The target is a threonyl/alanyl tRNA synthetase SAD domain-containing protein from Lactobacillaceae: MIKPTAYDNFEKLTCTTQIAEVKNGYYAFNETVFYGEKGGQLADHGTINGLQVIDLKWDHGTLYHKVGGDLHNPIHMQVDAQTRWINTTVQSAFHLLDGYYAHQPMKIIEVSANPDSEWYIVDTKQITTQQLADVEQWMNDVIHQDIQTSFSYVKGSEYPDKAYQKYPVVRLVHFGNINTQPCGTCHVNHTSQLQSFAIIGTAKVSTGTKIYITVNQVTTDRLKKDEQVLNDVANKLSINREQILPGISDLQAKNKKLKKQLKNYRQQLARITIQQIIMKNQAVNHIHISNTSDLSILAPQLLRQIKETKLILAQFENKTYFAIVSPQNMARDILARFHQAGEIRGGGSAQIVTGNTSVSGEQLSDLFKTIL

The starting design is a 75-residue minibinder: MIVYRKTVKLDPDDPSETFFFFALEDVDEDEDGDEEGEEVREEFERDLEEFIEENRDEITENTIIEEEIYELDDD

Structure prediction before any mutation:
Amino acid sequence: MIKPTAYDNFEKLTCTTQIAEVKNGYYAFNETVFYGEKGGQLADHGTINGLQVIDLKWDHGTLYHKVGGDLHNPIHMQVDAQTRWINTTVQSAFHLLDGYYAHQPMKIIEVSANPDSEWYIVDTKQITTQQLADVEQWMNDVIHQDIQTSFSYVKGSEYPDKAYQKYPVVRLVHFGNINTQPCGTCHVNHTSQLQSFAIIGTAKVSTGTKIYITVNQVTTDRLKKDEQVLNDVANKLSINREQILPGISDLQAKNKKLKKQLKNYRQQLARITIQQIIMKNQAVNHIHISNTSDLSILAPQLLRQIKETKLILAQFENKTYFAIVSPQNMARDILARFHQAGEIRGGGSAQIVTGNTSVSGEQLSDLFKTIL
Amino acid sequence: MIVYRKTVKLDPDDPSETFFFFALEDVDEDEDGDEEGEEVREEFERDLEEFIEENRDEITENTIIEEEIYELDDD
């Protein structure tokens, strides 16, 4: 619990001070308003003599600062207000939540103060929607009541909890009758400064239930972002916001109908092609295809309707596509003979072989006729 | 007639590396079914295994094998 009095007013963002030490490119000062990452609170941003702070590091209770240049006395510090506000208010929210859960059949076991993902974990996997609504309402009631924060200091040797007795000074943070606990981080001066508290989702984890939250400006920023996404969705669908779900359902239904119609058309074209093949009753048949899979649709249906082995050829994208359709179970034997003519890519069963080659359709036709 | 089709895509990005394997099972009212159906499916699997072995050098982690079962009718 280092320099706890320096952070009793989280809204103190500026000071004038003197360089106390320079060590390995880092500066320590007689006084600082900056908070480095510690105790679950993320580091401040800001400037020193107009130079951007690029790193903050704790070493044995002293905060060291790194900037992108040389510093000279006097030192003028400026902490970024928005970063300080966001980082402070979530710390105070977790202290209030500790007070709430002290009277519940579950407890907080882990927290995250990251503004991009604020959450806490309770040690139960069984949490009801009503339990979530109750804590949310209670937190906003406490924010509305505007309870004053206070700080007190005791000697660590006099503190009842032995874990804290090693510290020369223990800082206590008081939120009225709600919660009192040791903490060295920044806290709000009164609870209305949290602005709002929202539960935005949950997830089951191995140790319990993770509860996602927003506090302060993060709640407002999240709301704006979510509204923009919903407006963008509605615009892409060319509908009102209220019609997003029905609009998606209609789009899915239309897509399913179009896929069914396409399948029906391809089957109808295959039937027409098969009728032409049967009417001509030739051993080799040249057809037109618009998709490399068209022969796979045609072949089983053709097999049902012929008595003699047939070769089906189609030119497509500079390759000869073929099907060997054989009620006489000759298709693989014929494919083996085709491999003797050149590079043939093909496979299948004794009844149906499909494939492709750069060998000309005329060459395959001639070879097929010699095999029969 | 029931059609069993396996589609082997050796390279999903190249349509010329897609091959089709068929097993056709005739639904006949005087067949007891189970033993003959199993033989058709076993031969079908052997045909596929032979293709895979012949093209082993071209099998990759991206190779996709799909199966479809459907009925042909006269409409």

The site includes a target strand, running from Arg345 through three glycines, and a helical surface bearing Ser296, Pro300, Leu303 and Arg304. The binder meets it with three strands, a helix and their loops. Residues numbered up to 75 are the binder's here, and higher numbers are the target's. Every structure and effect described is a prediction, with no binding measurement behind it. Each variant is made from the current lead, initially the starting design, and compared with it.

## Variant 1

Phe19, on the binder's second strand, rests against target Arg345 and Gly346, while Glu43 in the helix has no steady partner. What follows from changing phenylalanine 19 to methionine and glutamate 43 to glycine?

The pair is predicted to destabilize the complex and is dropped. Met19 keeps both neighbors, but Phe51 loses target Gly347. Methionine may cover the strand less well than a flat ring, or glycine may loosen the helix.

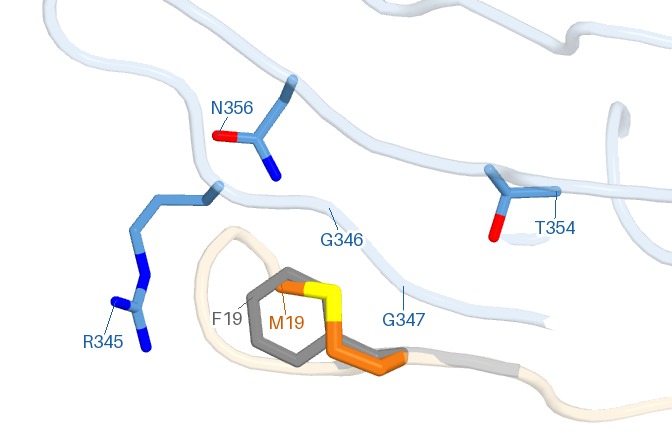
Phenylalanine 19 (gray) to methionine (orange) is shown with target Arg345, Gly346 and their neighbors (blue). The close-ups each come from a single predicted structure, whose polar contacts are dashed; the discussion ignores those that don't recur across predictions.

## Variant 2

Loop residue Leu10 only grazes target Arg345, and Glu43 makes no lasting contact. How does leucine 10 to serine fare with glutamate 43 to serine?

Together they are predicted to destabilize the complex, so the current lead stays. Neither serine engages the target, and the contacts offer little explanation.

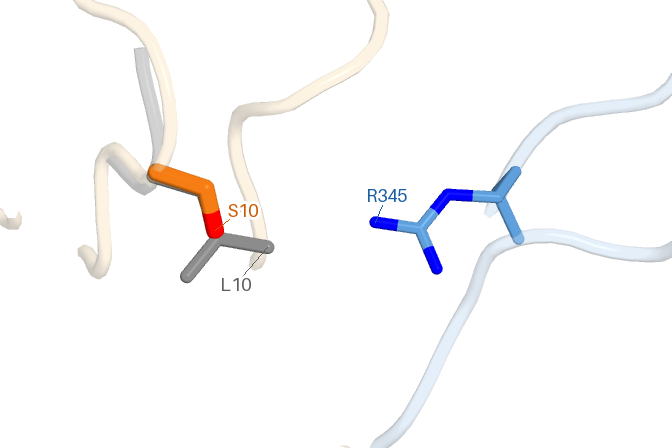
Leucine 10 to serine is shown with target Arg345.

## Variant 3

First-strand Arg5 hydrogen-bonds to target Ser296, helix residue Phe51 lies against Gly347, and terminal Asp75 is free. What comes of arginine 5 to tyrosine, phenylalanine 51 to tyrosine and aspartate 75 to lysine?

This set is predicted to destabilize the complex greatly and is discarded. The binder cannot be placed reliably, so no particular contact can be blamed.

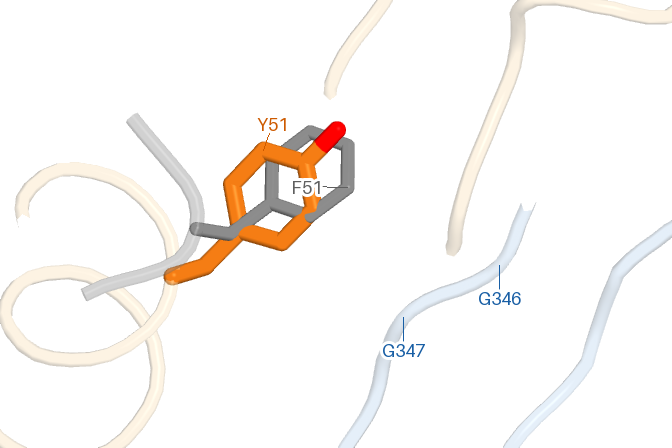
Phenylalanine 51 to tyrosine appears beside target Gly346 and Gly347.

## Variant 4

Leu24, on the second strand, sits against target Pro300 and Leu303. What does leucine 24 to phenylalanine do?

Predicted stability stays about the same, and leucine is retained. The ring also reaches target Gln351 and Ile352, but Val3 loses Pro300, perhaps offsetting the gain.

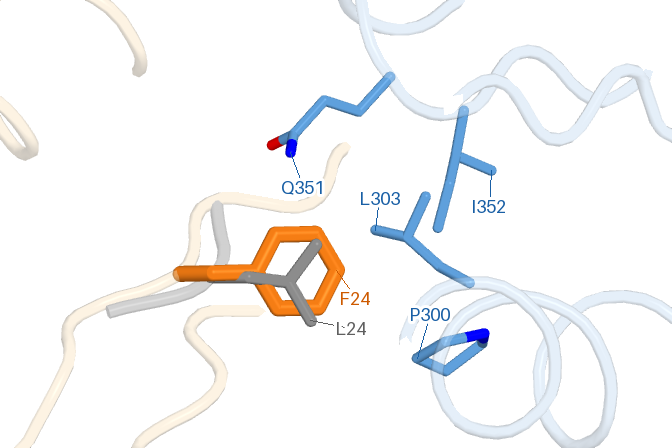
Leucine 24 to phenylalanine is shown among target Pro300, Leu303, Gln351 and Ile352.

## Variant 5

Phe19 covers target Arg345 and Gly346. What is the effect of phenylalanine 19 to alanine?

The change is predicted to destabilize the complex and is not kept. The binder's placement is uncertain, but a methyl group probably cannot replace a ring over the exposed backbone of a glycine.

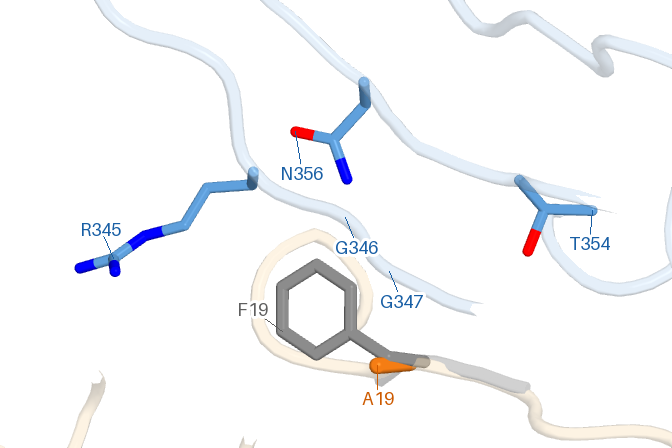
Phenylalanine 19 to alanine appears with target Arg345, Gly346 and Gly347.

## Variant 6

Loop residue Glu17 forms a salt bridge with target Arg345, while Phe44 in the helix has no steady partner. What happens with glutamate 17 to tyrosine and phenylalanine 44 to isoleucine?

This variant is predicted to stabilize the complex and becomes the current lead. Tyr17 both hydrogen-bonds to Arg345 and lies against it. That may outweigh the loss of bonds from Asn55 and Glu58 to Arg345 and from Ser16 to Lys319, although Ile44 could also contribute.

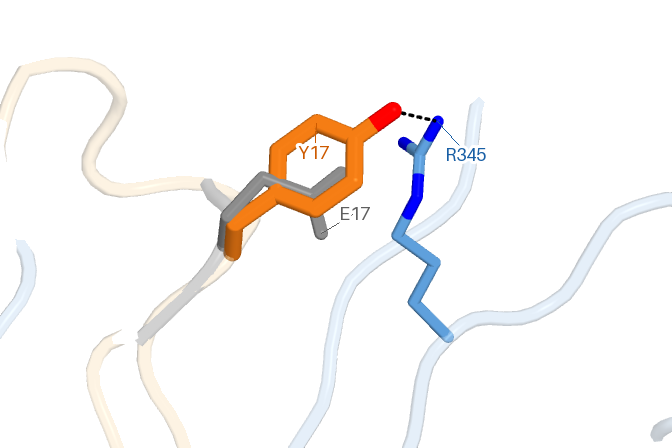
Glutamate 17 to tyrosine is shown beside target Arg345.

## Variant 7

With Tyr17 in place, Phe19 still rests on target Arg345 and Gly346. How does phenylalanine 19 to methionine fare alone?

It is predicted to destabilize the complex severely, so phenylalanine stays. Met19 touches the same residues, but the binder docks differently, suggesting that the rigid ring helps set its orientation.

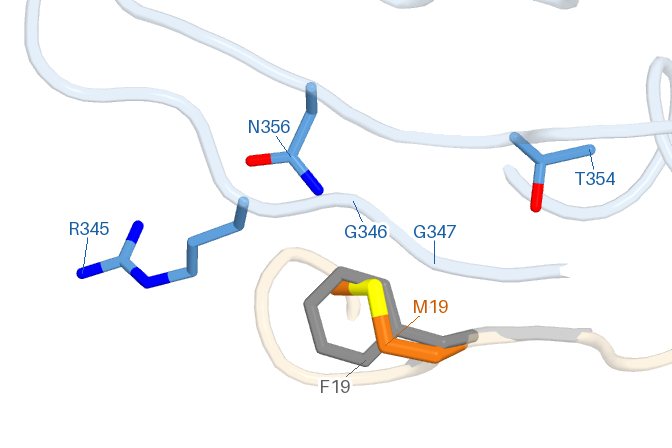
Phenylalanine 19 to methionine appears with target Arg345, Gly346, Thr354 and Asn356.

## Variant 8

Phe20, on the second strand, contacts target Ser293 and Ser296. What results from phenylalanine 20 to tyrosine?

The added hydroxyl is predicted to stabilize the complex, and Tyr20 is carried forward. It keeps both serines and reaches target Thr354. A polar tip probably suits these hydroxyl-bearing neighbors, though no hydrogen bond is evident.

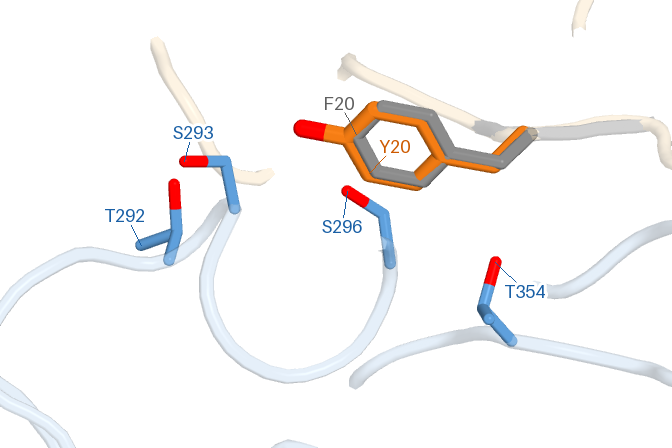
Phenylalanine 20 to tyrosine is shown among target Thr292, Ser293, Ser296 and Thr354.

## Variant 9

Leu24 touches target Pro300 and Leu303, third-strand Leu72 touches Pro300, Gln301 and Arg304, and Asp75 is free. What about leucine 24 to proline, leucine 72 to isoleucine and aspartate 75 to lysine?

The combination is predicted to destabilize the complex and is set aside. Pro24 merely brushes Gln351, Lys75 brushes Arg271, and Ile72 keeps only Gln301. Met1 gains Pro300 and the Glu25 backbone bonds to Gln351, but Asp73 releases Arg304. Thinner packing by positions 24 and 72 is a likely cause, and proline may also distort its strand.

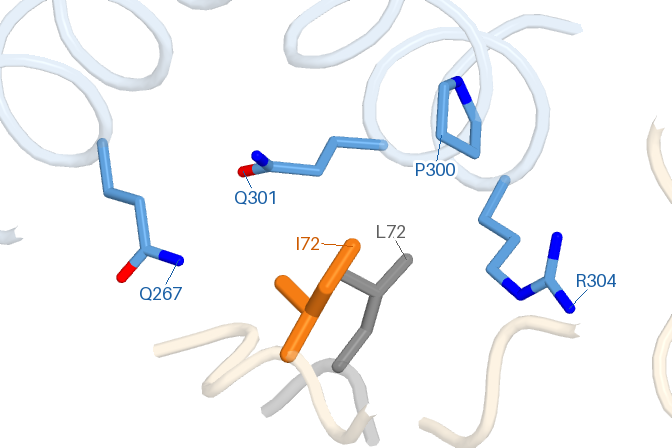
Leucine 72 to isoleucine appears with target Pro300, Gln301 and Arg304.

## Variant 10

Tyr17 holds target Arg345, Leu24 meets Pro300 and Leu303, and helix residue Glu50 pairs with Arg332. What follows from tyrosine 17 to arginine, leucine 24 to lysine and glutamate 50 to serine?

These changes are predicted to destabilize the complex sharply, and none is kept. Arg17 sits near the likewise positive Arg345, Lys24 retains only Leu303, and Ser50 loses the salt bridge. Repulsion and lost contacts plausibly add up.

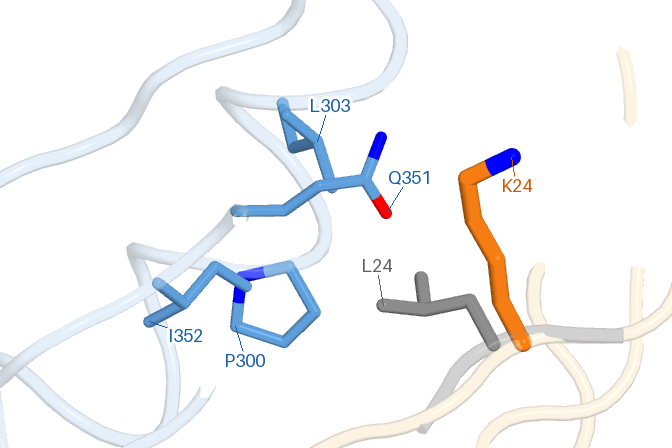
Leucine 24 to lysine is shown with target Pro300 and Leu303.

## Variant 11

Asp75, at the binder's end, has no steady target contact. What does aspartate 75 to leucine do?

The complex is predicted to be about as stable as before, and the current lead stands. Leu75 is also unengaged. Tyr70 loses target Lys263, and Asp73 and Asp74 lose their bonds to Arg304, suggesting that these links matter little.

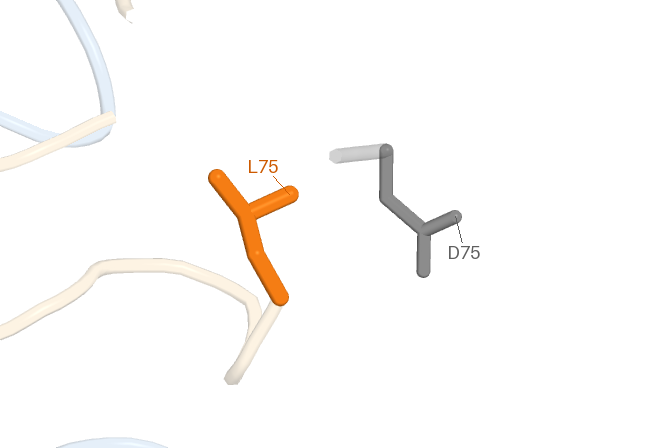
Aspartate 75 to leucine is shown with the old binder laid onto the new pose and no target residue close enough to draw.

## Variant 12

Glu50 pairs with target Arg332, third-strand Glu68 pairs with Lys263, and Leu72 lies against Pro300, Gln301 and Arg304. How do glutamate 50 to tryptophan, glutamate 68 to tyrosine and leucine 72 to glutamate fare?

They are predicted to destabilize the complex greatly and are dropped. Trp50 leans on Arg332, Tyr68 finds no partner, and Glu72 keeps only Gln301, now with a hydrogen bond. Val3, Arg5 and Tyr70 also lose contacts. Removing two salt bridges while uncovering Pro300 probably accounts for much of the cost.

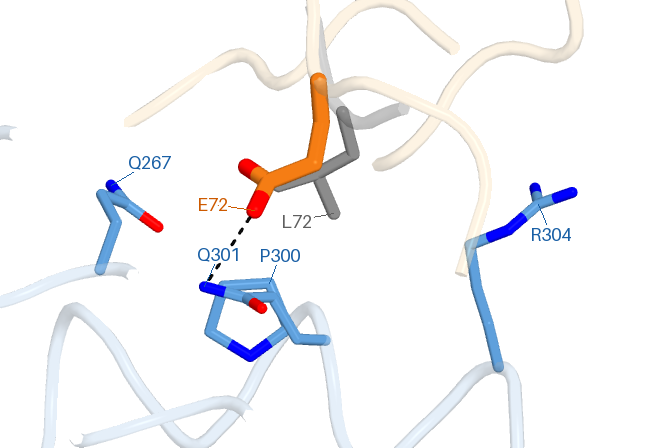
Leucine 72 to glutamate appears with target Gln267, Pro300, Gln301 and Arg304.

## Variant 13

Met1, opening the first strand, touches target Arg304, and Leu24 touches Pro300 and Leu303. What comes of methionine 1 to valine with leucine 24 to phenylalanine?

The pair is predicted to stabilize the complex and enters the current lead. Val1 keeps Arg304, Phe24 adds Ile352, and Asp26 gains a salt bridge to Arg304, while Val3, Tyr70 and Asp73 lose contacts. Phe24 alone made no clear difference earlier, so the benefit may depend on Val1 or on the intervening changes.

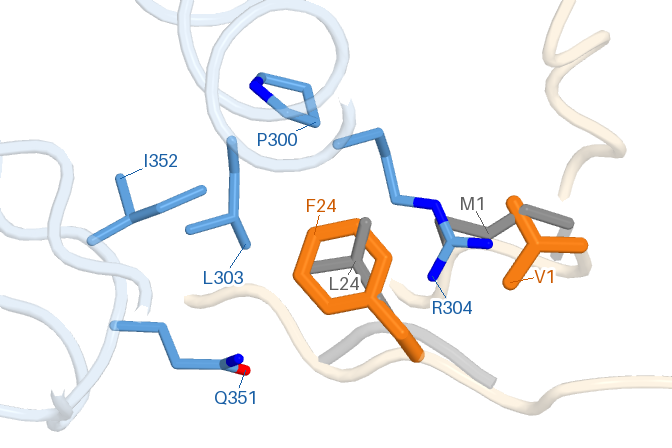
Methionine 1 to valine and leucine 24 to phenylalanine are shown with target Pro300, Leu303, Arg304 and Ile352.

## Variant 14

Tyr17 holds target Arg345, Phe24 covers Pro300, Leu303 and Ile352, and helix residue Asp47 touches Ser349. What happens with tyrosine 17 to arginine, phenylalanine 24 to leucine and aspartate 47 to asparagine?

The variant is predicted to destabilize the complex and is rejected. Arg17 again faces Arg345, and Leu24 trades Ile352 for Arg304. Asn47 hydrogen-bonds to Arg332 and the Gly348 backbone, and Val3 and Asn55 regain contacts, but Tyr20 loses Thr354 and Phe51 loses Gly347. Charge repulsion and reduced aromatic packing may outweigh the new bonds.

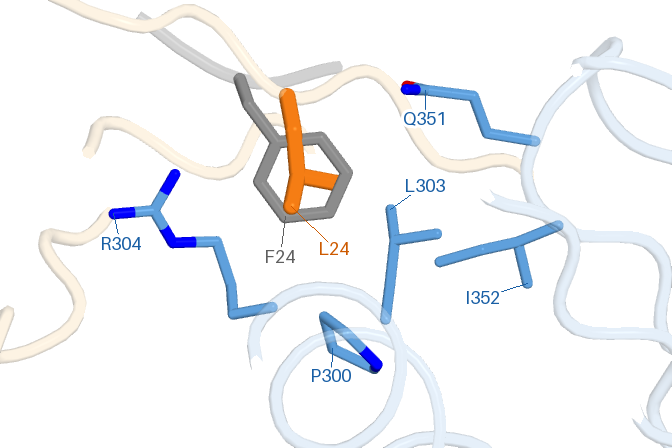
Phenylalanine 24 to leucine appears among target Pro300, Leu303, Arg304 and Ile352.

## Variant 15

Arg5 hydrogen-bonds to target Ser296, while loop residue Asp30 and helix residue Glu39 lack steady partners. What results from arginine 5 to glutamine, aspartate 30 to glycine and glutamate 39 to arginine?

The three together are predicted to stabilize the complex and are carried forward. Gln5 hydrogen-bonds to target Lys263 instead, and the other two remain unengaged. Removing a positive charge near that lysine may help, but the changes cannot be credited separately.

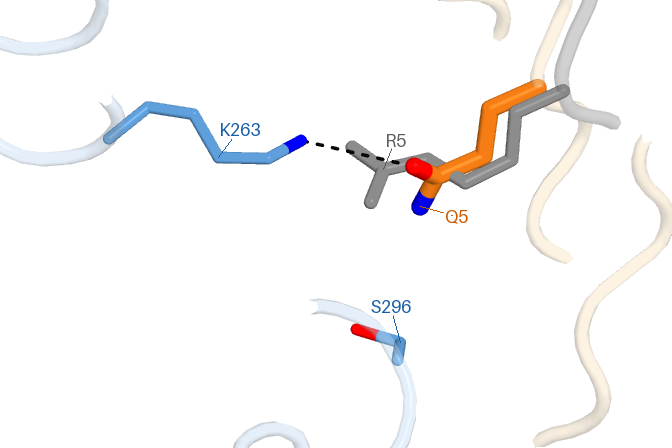
Arginine 5 to glutamine is shown with target Lys263 and Ser296.

## Variant 16

Loop residue Ser16 touches target Lys319 and hydrogen-bonds to Arg345 and, through its backbone, to Asn356. Glu43 has no steady partner. What do serine 16 to alanine and glutamate 43 to glutamine do?

They leave predicted stability essentially unchanged and are not adopted. Ala16 keeps Lys319 and Asn356 but loses Arg345, which regains a possibly compensating salt bridge with Glu58.

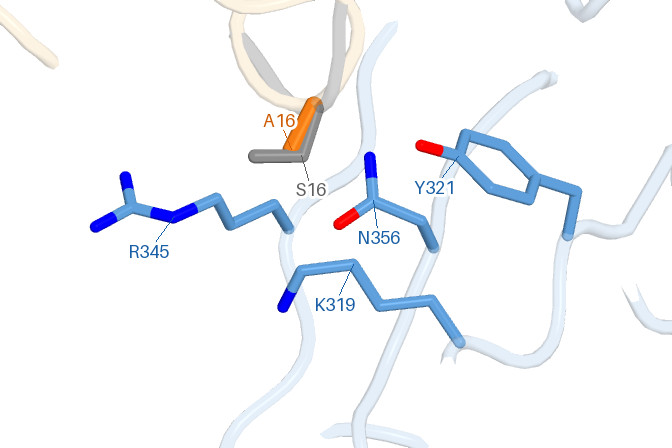
Serine 16 to alanine appears with target Lys319, Tyr321, Arg345 and Asn356.

## The final design

Variant 15 is the best overall, with a complex predicted to be far more stable than the starting one: VIVYQKTVKLDPDDPSYTFYFFAFEDVDEGEDGDEEGERVREEIERDLEEFIEENRDEITENTIIEEEIYELDDD

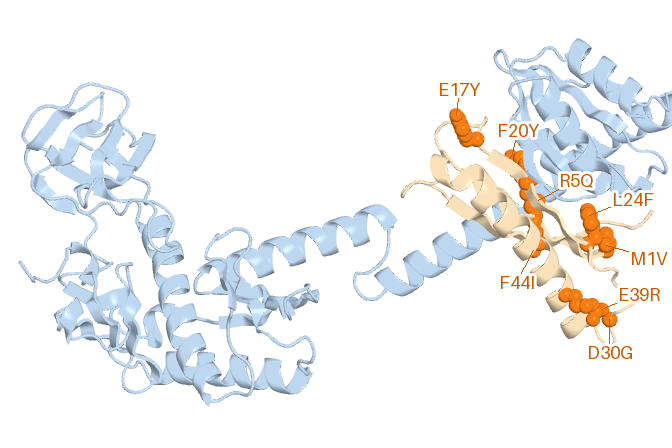
The whole final complex shows the target in pale blue, the binder in pale orange and the side chains that differ from the start as orange spheres.

## What this target favors

The predictions favor an aromatic second strand on the binder. Phe19 and Phe21 cover the target's glycine-rich strand, Tyr20 meets its serines and Thr354, and Phe22 and Phe24 cover the nonpolar patch around Pro300. Single changes support Phe19 and Tyr20 most directly, while position 24 accepts leucine or phenylalanine. Leu72 adds further packing on Pro300.

Around this core the target is rich in positive charge, and the favored designs meet it with neutral or acidic side chains: Tyr17 at Arg345, Gln5 and Glu68 at Lys263, Asp47 and Glu50 at Arg332, and Val1 and Asp26 at Arg304.

The predictions argue against methionine or alanine at position 19. Less firmly, because the changes came in groups, they disfavor arginine at 17, proline or lysine at 24, isoleucine or glutamate at 72, and removal of the acids at 50 and 68.